User: A lone tryptophan sits among the many charged residues of this helical site on a tetratricopeptide repeat protein from Saccharopolyspora shandongensis.

The target: MWRETWQRRRRVLGEDHPGTLIAAAHYCRILIRMNRAAQARPLLADVHKRQQKIFGSDNPDVLSTYLSLAVALYRVGKVGRARHVADSVMAGYRRKFGEGADQVRDAEEQLKPILRVKSRPSKRR

The starting nanobody: QVQLVETGGGLVQTGGSLRLSCKASGRTSSILSVGWFRQAPGKERDFVAKILWKSGSTTYADSVKGRFTISRDNASNMVYLLMNNLKPEDTAVYYCAANELYYVRSRNSQYWDYWGQGTQVTVSS

Modelled complex:
Amino acid sequence: MWRETWQRRRRVLGEDHPGTLIAAAHYCRILIRMNRAAQARPLLADVHKRQQKIFGSDNPDVLSTYLSLAVALYRVGKVGRARHVADSVMAGYRRKFGEGADQVRDAEEQLKPILRVKSRPSKRR
Amino acid sequence: QVQLVETGGGLVQTGGSLRLSCKASGRTSSILSVGWFRQAPGKERDFVAKILWKSGSTTYADSVKGRFTISRDNASNMVYLLMNNLKPEDTAVYYCAANELYYVRSRNSQYWDYWGQGTQVTVSS
Repeated sequence: MWRETWQRRRRVLGEDHPGTLIAAAHYCRILIRMNRAAQARPLLADVHKRQQKIFGSDNPDVLSTYLSLAVALYRVGKVGRARHVADSVMAGYRRKFGEGADQVRDAEEQLKPILRVKSRPSKRR
Repeated sequence: QVQLVETGGGLVQTGGSLRLSCKASGRTSSILSVGWFRQAPGKERDFVAKILWKSGSTTYADSVKGRFTISRDNASNMVYLLMNNLKPEDTAVYYCAANELYYVRSRNSQYWDYWGQGTQVTVSS
């Protein structure tokens, strides 16, 4: 369903239309659910890049795409990159909605395994 | 892969209470959140409440805050909606929905994966 919706909107509305990009991202989320994160990752990266240029980094659709990209990166074993993206997503949600918002709690719960990935050691060397 | 079945609807007088139940079965291990939506005749399916599966964190529509409580029983895969101080405007078909997709979930019903059949709640004057 979402694959067909994406292809139709791409053809009718164009590759950069907001509705086309939303459909592409949703198709990728279905791929992640199907354990096909490797297929989702490059497309989510492309969708996020296009959305960011058009709408800015803190737009809710952009943040949701970036959240999905963090999950895809984690699933394919790119855990350091996944943590970096997850940190950026959380900062974006906090800026957009504030610390107490349900969107922040929701994002944090989804990203929790990724946010627990050890960051670079903080010891001075 | 997930089946949802609602029970507990019925006819109740203004000021009354009702508890809806939603049983999740099938492959429930991937559920990220469960929510309740409602649809009055001629209207869109509106968000009522959601609960995050892992933390139990809850979110409510403003129109039901303080009157409705969403909860879950981990042992039985049950989600409940306790509706107190019911009003005629609460009359609707109530739907249980579940989500397995990684994004900050819209209150828009279009973006939820699995749906129950619905249960009618009628609040009389």

How do they meet?

Reply: That tryptophan, Trp2, and the target's His26 touch Tyr111 in the binder's CDR3 loop. CDR3 spans the site, while CDR2 faces the target's Asp102, Arg105, Asp106 and Glu109. Numbering is sequential along each chain, without an antibody scheme. All structures and binding effects here are computed, not measured.

User: Is mutating the binder's lysine 54 to serine and tyrosine 111 to phenylalanine deleterious to binding?

Reply: No, it is predicted to be advantageous, and both mutations carry forward. In CDR2, Ser54 keeps the backbone hydrogen bond to target Glu109 but loses lysine's packing. Phe111 leaves target Trp2 and only grazes His26. Elsewhere, binder Leu32 reaches target Gln110, and binder Thr59 bonds to target Arg105, which may compensate.

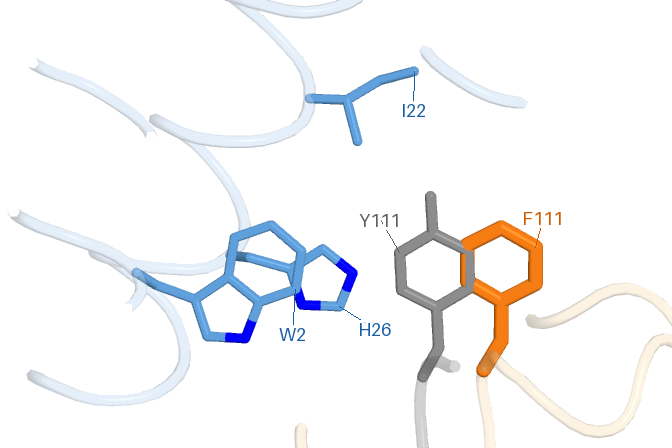
Tyrosine 111 to phenylalanine, with the old side chain gray, the new one orange, and target Trp2, Ile22 and His26 blue. These views use one predicted model apiece and draw its polar contacts as dashes; the description keeps to bonds found in a majority of the models.

User: Leucine 101 to asparagine: keep or toss?

Reply: Toss; predicted binding worsens sharply. This CDR3 leucine rests against target Arg29, whereas the asparagine variant cannot be placed reliably. A short polar group may be a poor substitute for that nonpolar surface.

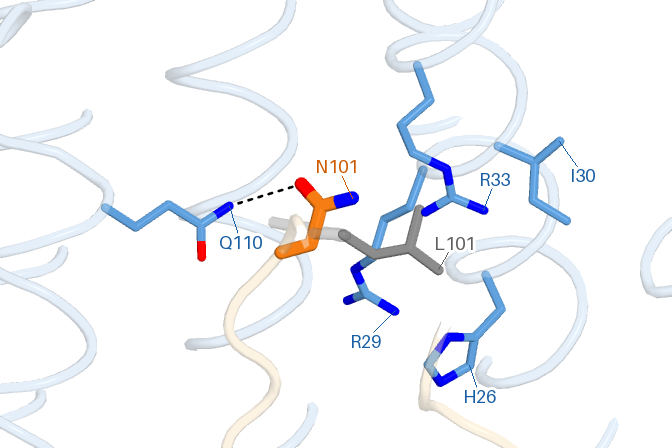
Leucine 101 to asparagine, near target His26, Arg29 and Arg33.

User: Is the leucine 52 to histidine variant worse than the running best?

Reply: Yes, far worse in the prediction. Like leucine, this CDR2 histidine lies against target Asp106 and Glu109, and it adds a hydrogen bond to Asp106. However, binder Ser54 and Ser55 lose backbone bonds to Glu109, and Thr59 loses its bond to target Arg105. The rigid ring may unsettle the loop.

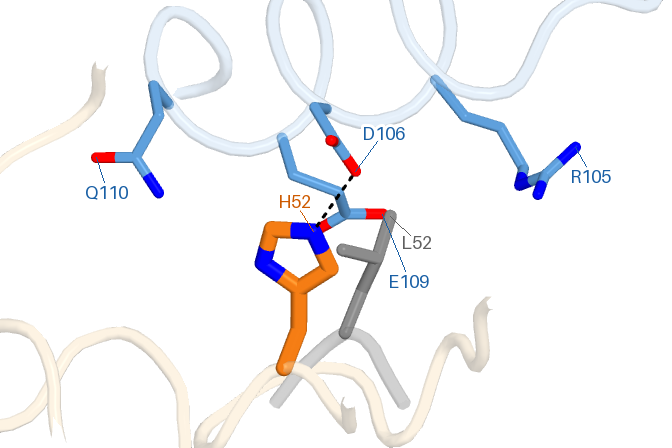
Leucine 52 to histidine, beside target Asp106 and Glu109.

User: Does leucine 32 to phenylalanine harm binding?

Reply: No, modelled binding improves, making this the running best. In CDR1, leucine touches target Gln110, while phenylalanine also covers Glu109. The broader packing seems to outweigh the hydrogen bonds to Glu109 that binder Ser54 and Ser55 give up.

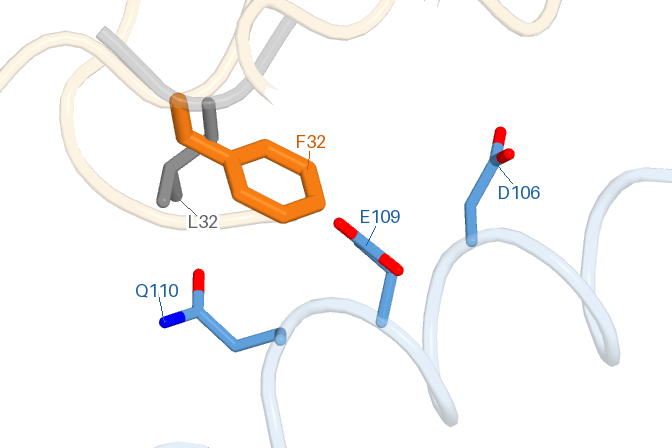
Leucine 32 to phenylalanine, with target Glu109 and Gln110.

User: Leucine 101 to isoleucine plus valine 104 to alanine: keep or toss?

Reply: Toss; binding is expected to weaken. Ile101 retains target Ile32 but loses Arg29 and Val71. Also in CDR3, Ala104 keeps its backbone bond to target Ser64 but lacks valine's packing against Pro60, Ser64 and Phe97. Either loss could be responsible.

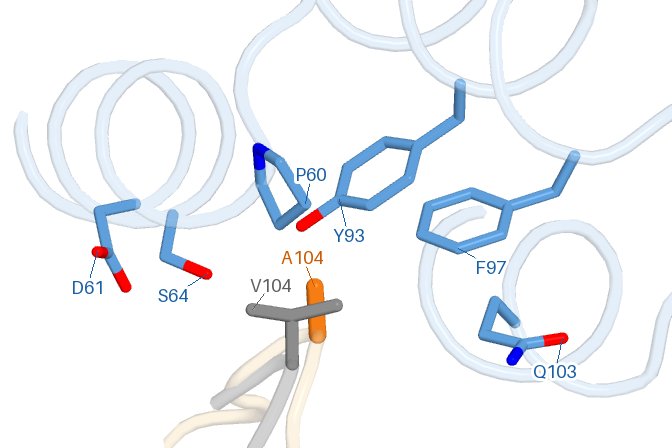
Valine 104 to alanine, among target Pro60, Ser64 and Phe97.

User: Is phenylalanine 32 to arginine with tyrosine 102 to phenylalanine worse than the running best?

Reply: Yes, it is predicted to be much worse. Arg32 only brushes target Glu109 and Gln110. In CDR3, Phe102 preserves tyrosine's packing and adds target Leu67, but drops the backbone bond to Arg29. This step cannot separate the two effects.

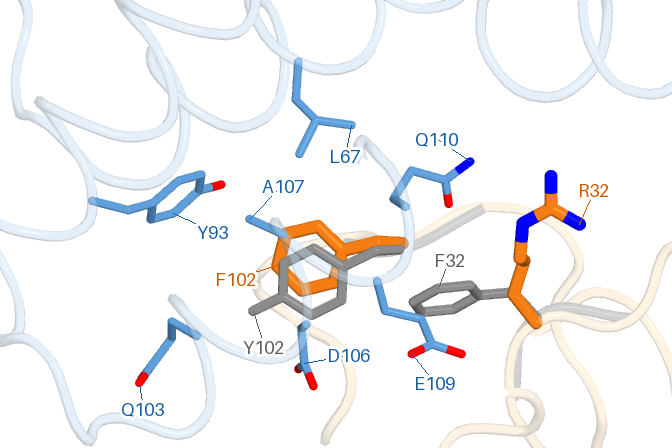
Tyrosine 102 to phenylalanine and phenylalanine 32 to arginine, with target Tyr93, Glu109 and Gln110.

User: Is threonine 59 to aspartate with tyrosine 102 to serine deleterious?

Reply: Yes, computed binding falls steeply. In CDR2, Thr59 hydrogen-bonds to target Asp102 and Arg105. Aspartate forms a salt bridge with that arginine but brings negative charge near target Asp102 and Asp106. Binder Ser102 keeps its backbone bonds yet loses the ring's contact with target Tyr93, Asp106 and Ala107. Repulsion and lost packing may both contribute.

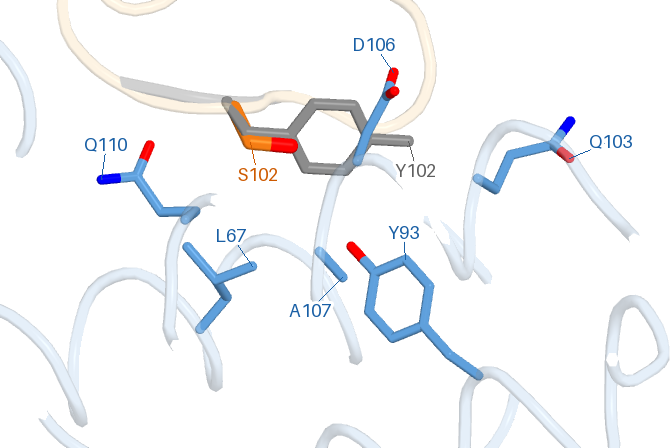
Tyrosine 102 to serine, near target Tyr93, Asp106 and Ala107.

User: Serine 33 to alanine and arginine 105 to asparagine in the binder: keep or toss?

Reply: Either; predicted binding is about the same, so the running best stands. Position 33 in CDR1 has no lasting contact either way. Asn105 in CDR3 forfeits a salt bridge to target Asp61, perhaps offset by binder Val104 reaching target Tyr93 and Gln103.

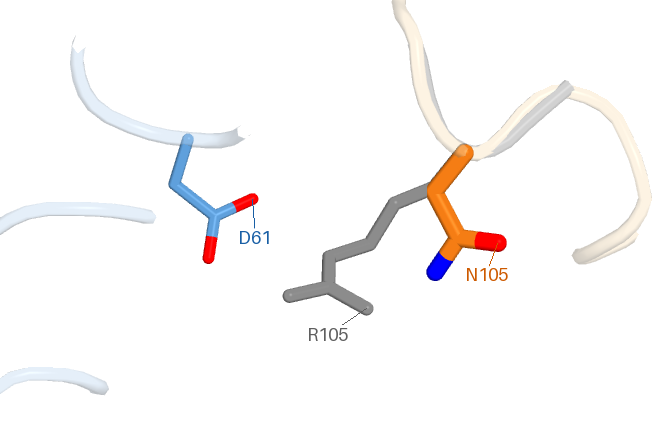
Arginine 105 to asparagine, beside target Asp61.

User: Is arginine 27 to proline with tyrosine 114 to lysine worse than the running best?

Reply: Yes, far worse as modelled. Arg27 in CDR1 skims target Arg33, and Tyr114 in CDR3 leans against it; neither replacement holds a contact. The nanobody shifts, and its Leu101 leaves target Arg29 and Ile32. Proline's constrained backbone or the missing ring could be the cause.

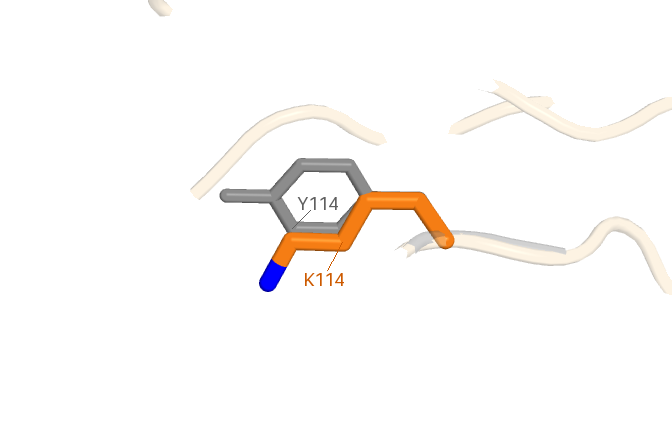
Tyrosine 114 to lysine, with the old binder overlaid on the new pose and no target residue near enough to draw.

User: Does leucine 52 to methionine hurt binding?

Reply: No, it is predicted to be neutral, and leucine stays. Methionine covers the same target residues, Asp106 and Glu109, while binder Ser55 regains a hydrogen bond to Glu109. A flexible nonpolar chain apparently fits here better than histidine's ring.

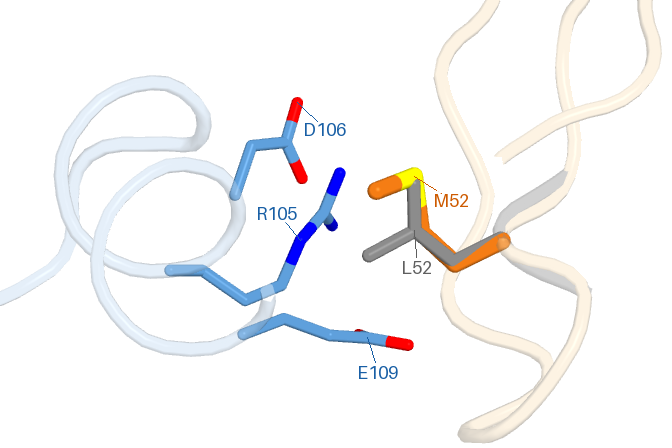
Leucine 52 to methionine, with target Arg105, Asp106 and Glu109.

User: Aspartate 113 to phenylalanine: keep or toss?

Reply: Toss; computed binding worsens. Both CDR3 side chains touch target Arg33, but only aspartate makes a salt bridge, so the charge probably matters. Binder Val104 also loses its backbone bond to target Ser64.

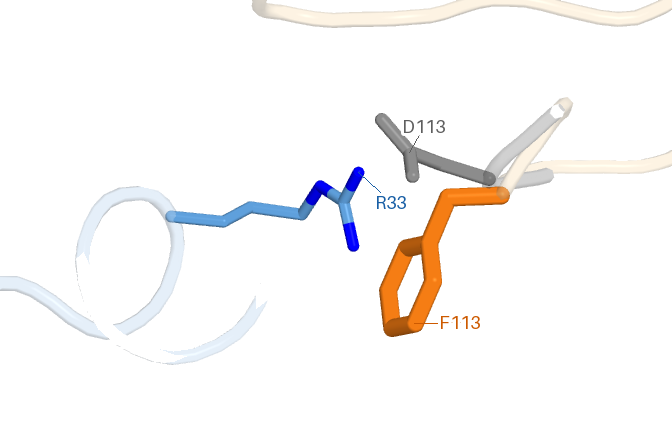
Aspartate 113 to phenylalanine, beside target Arg33.

User: Is threonine 59 to serine with tyrosine 102 to arginine worse than the running best?

Reply: Yes, it is expected to bind much more poorly. Thr59 ordinarily bonds to target Asp102 and Arg105, and binder Tyr102 nestles against target Tyr93 and Ala107. The variant has no dependable bound arrangement, so its contacts cannot explain the drop.

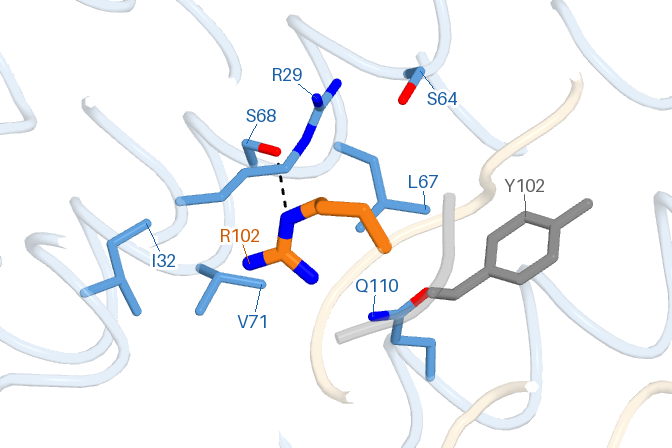
Tyrosine 102 to arginine, near target Arg29, Leu67 and Gln110.

User: Is tyrosine 102 to histidine deleterious?

Reply: No, the prediction is neutral, and tyrosine remains. Histidine keeps the backbone bonds to target Arg29 and Gln110 and most of the packing, adds Leu67, and trades packing against Tyr93 for a hydrogen bond. Another flat, polar ring seems able to serve.

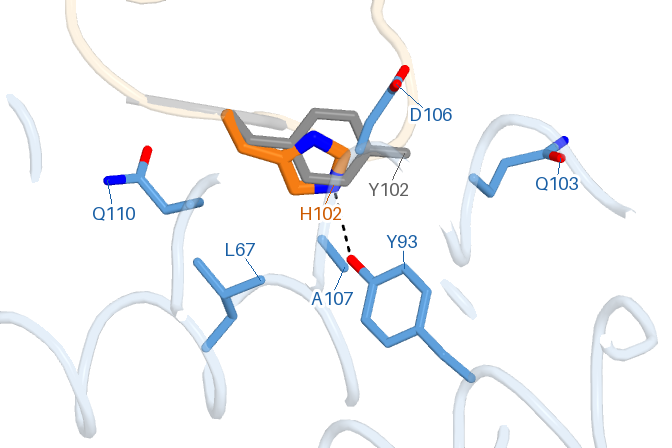
Tyrosine 102 to histidine, among target Leu67, Tyr93 and Gln110.

User: Serine 33 to alanine with phenylalanine 111 to tryptophan: keep or toss?

Reply: Keep; predicted binding improves, and both join the running best. Position 33 still makes no stable contact. Phe111 by now lies against target Trp2, Ile22 and His26; tryptophan exchanges Trp2 for packing and a backbone bond with Arg29. The larger ring may help, though neither mutation is tested alone.

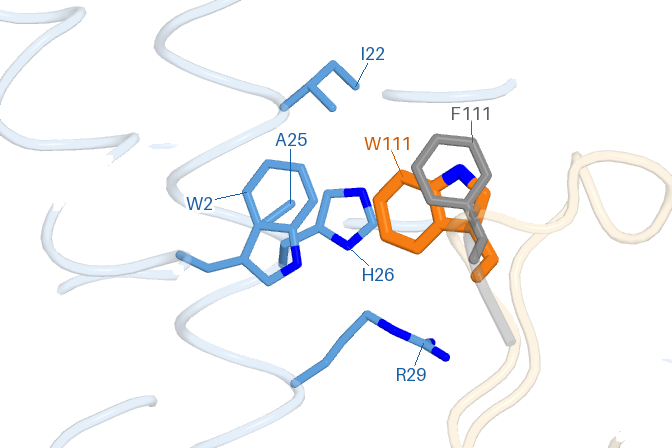
Phenylalanine 111 to tryptophan, with target Trp2, Ile22, His26 and Arg29.

User: Is the leucine 101 to lysine variant worse than the running best?

Reply: Yes, far worse by prediction. Leucine contacts target Arg29, Ser68, Val71 and Gln110; lysine makes just a backbone bond to Arg33, and the nanobody moves. Positive charge probably suits this partly nonpolar patch beside Arg29 poorly.

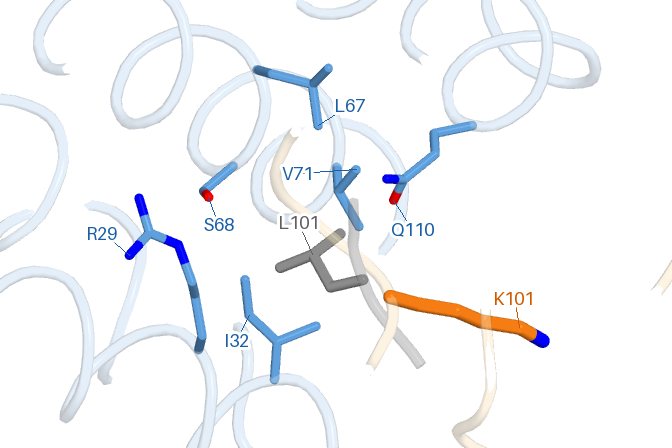
Leucine 101 to lysine, near target Arg29, Ser68 and Val71.

User: Which design comes out best, and what does this target want?

Reply: The best overall is: QVQLVETGGGLVQTGGSLRLSCKASGRTSSIFAVGWFRQAPGKERDFVAKILWSSGSTTYADSVKGRFTISRDNASNMVYLLMNNLKPEDTAVYYCAANELYYVRSRNSQWWDYWGQGTQVTVSS

It combines leucine 32 to phenylalanine, serine 33 to alanine, lysine 54 to serine and tyrosine 111 to tryptophan, and its predicted binding is far better than the starting design's.

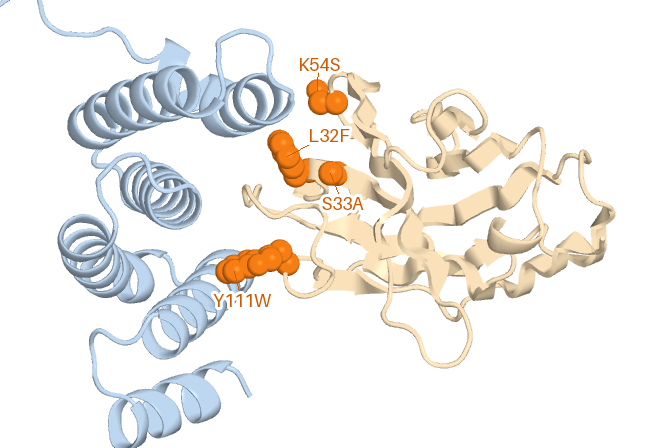
The final complex, with the target pale blue, the binder pale orange and side chains differing from the start as orange spheres.

The predictions favor an interface carried by CDR3: leucine at 101 against target Arg29 and Val71, tyrosine or histidine at 102 beside target Tyr93, and aspartate at 113 paired with target Arg33. Binder Val104, Trp111 and Tyr114 add nonpolar and aromatic packing, though their evidence comes from paired mutations.

Along the target's acidic helix, they favor phenylalanine at binder position 32 and leucine or methionine at 52, with binder Lys50 pairing with target Asp106 and binder Thr59 supplying hydrogen bonds. They disfavor asparagine or lysine at 101, histidine at 52 and phenylalanine at 113. Less certainly, they argue against aspartate at 59, arginine at 32, and serine or arginine at 102.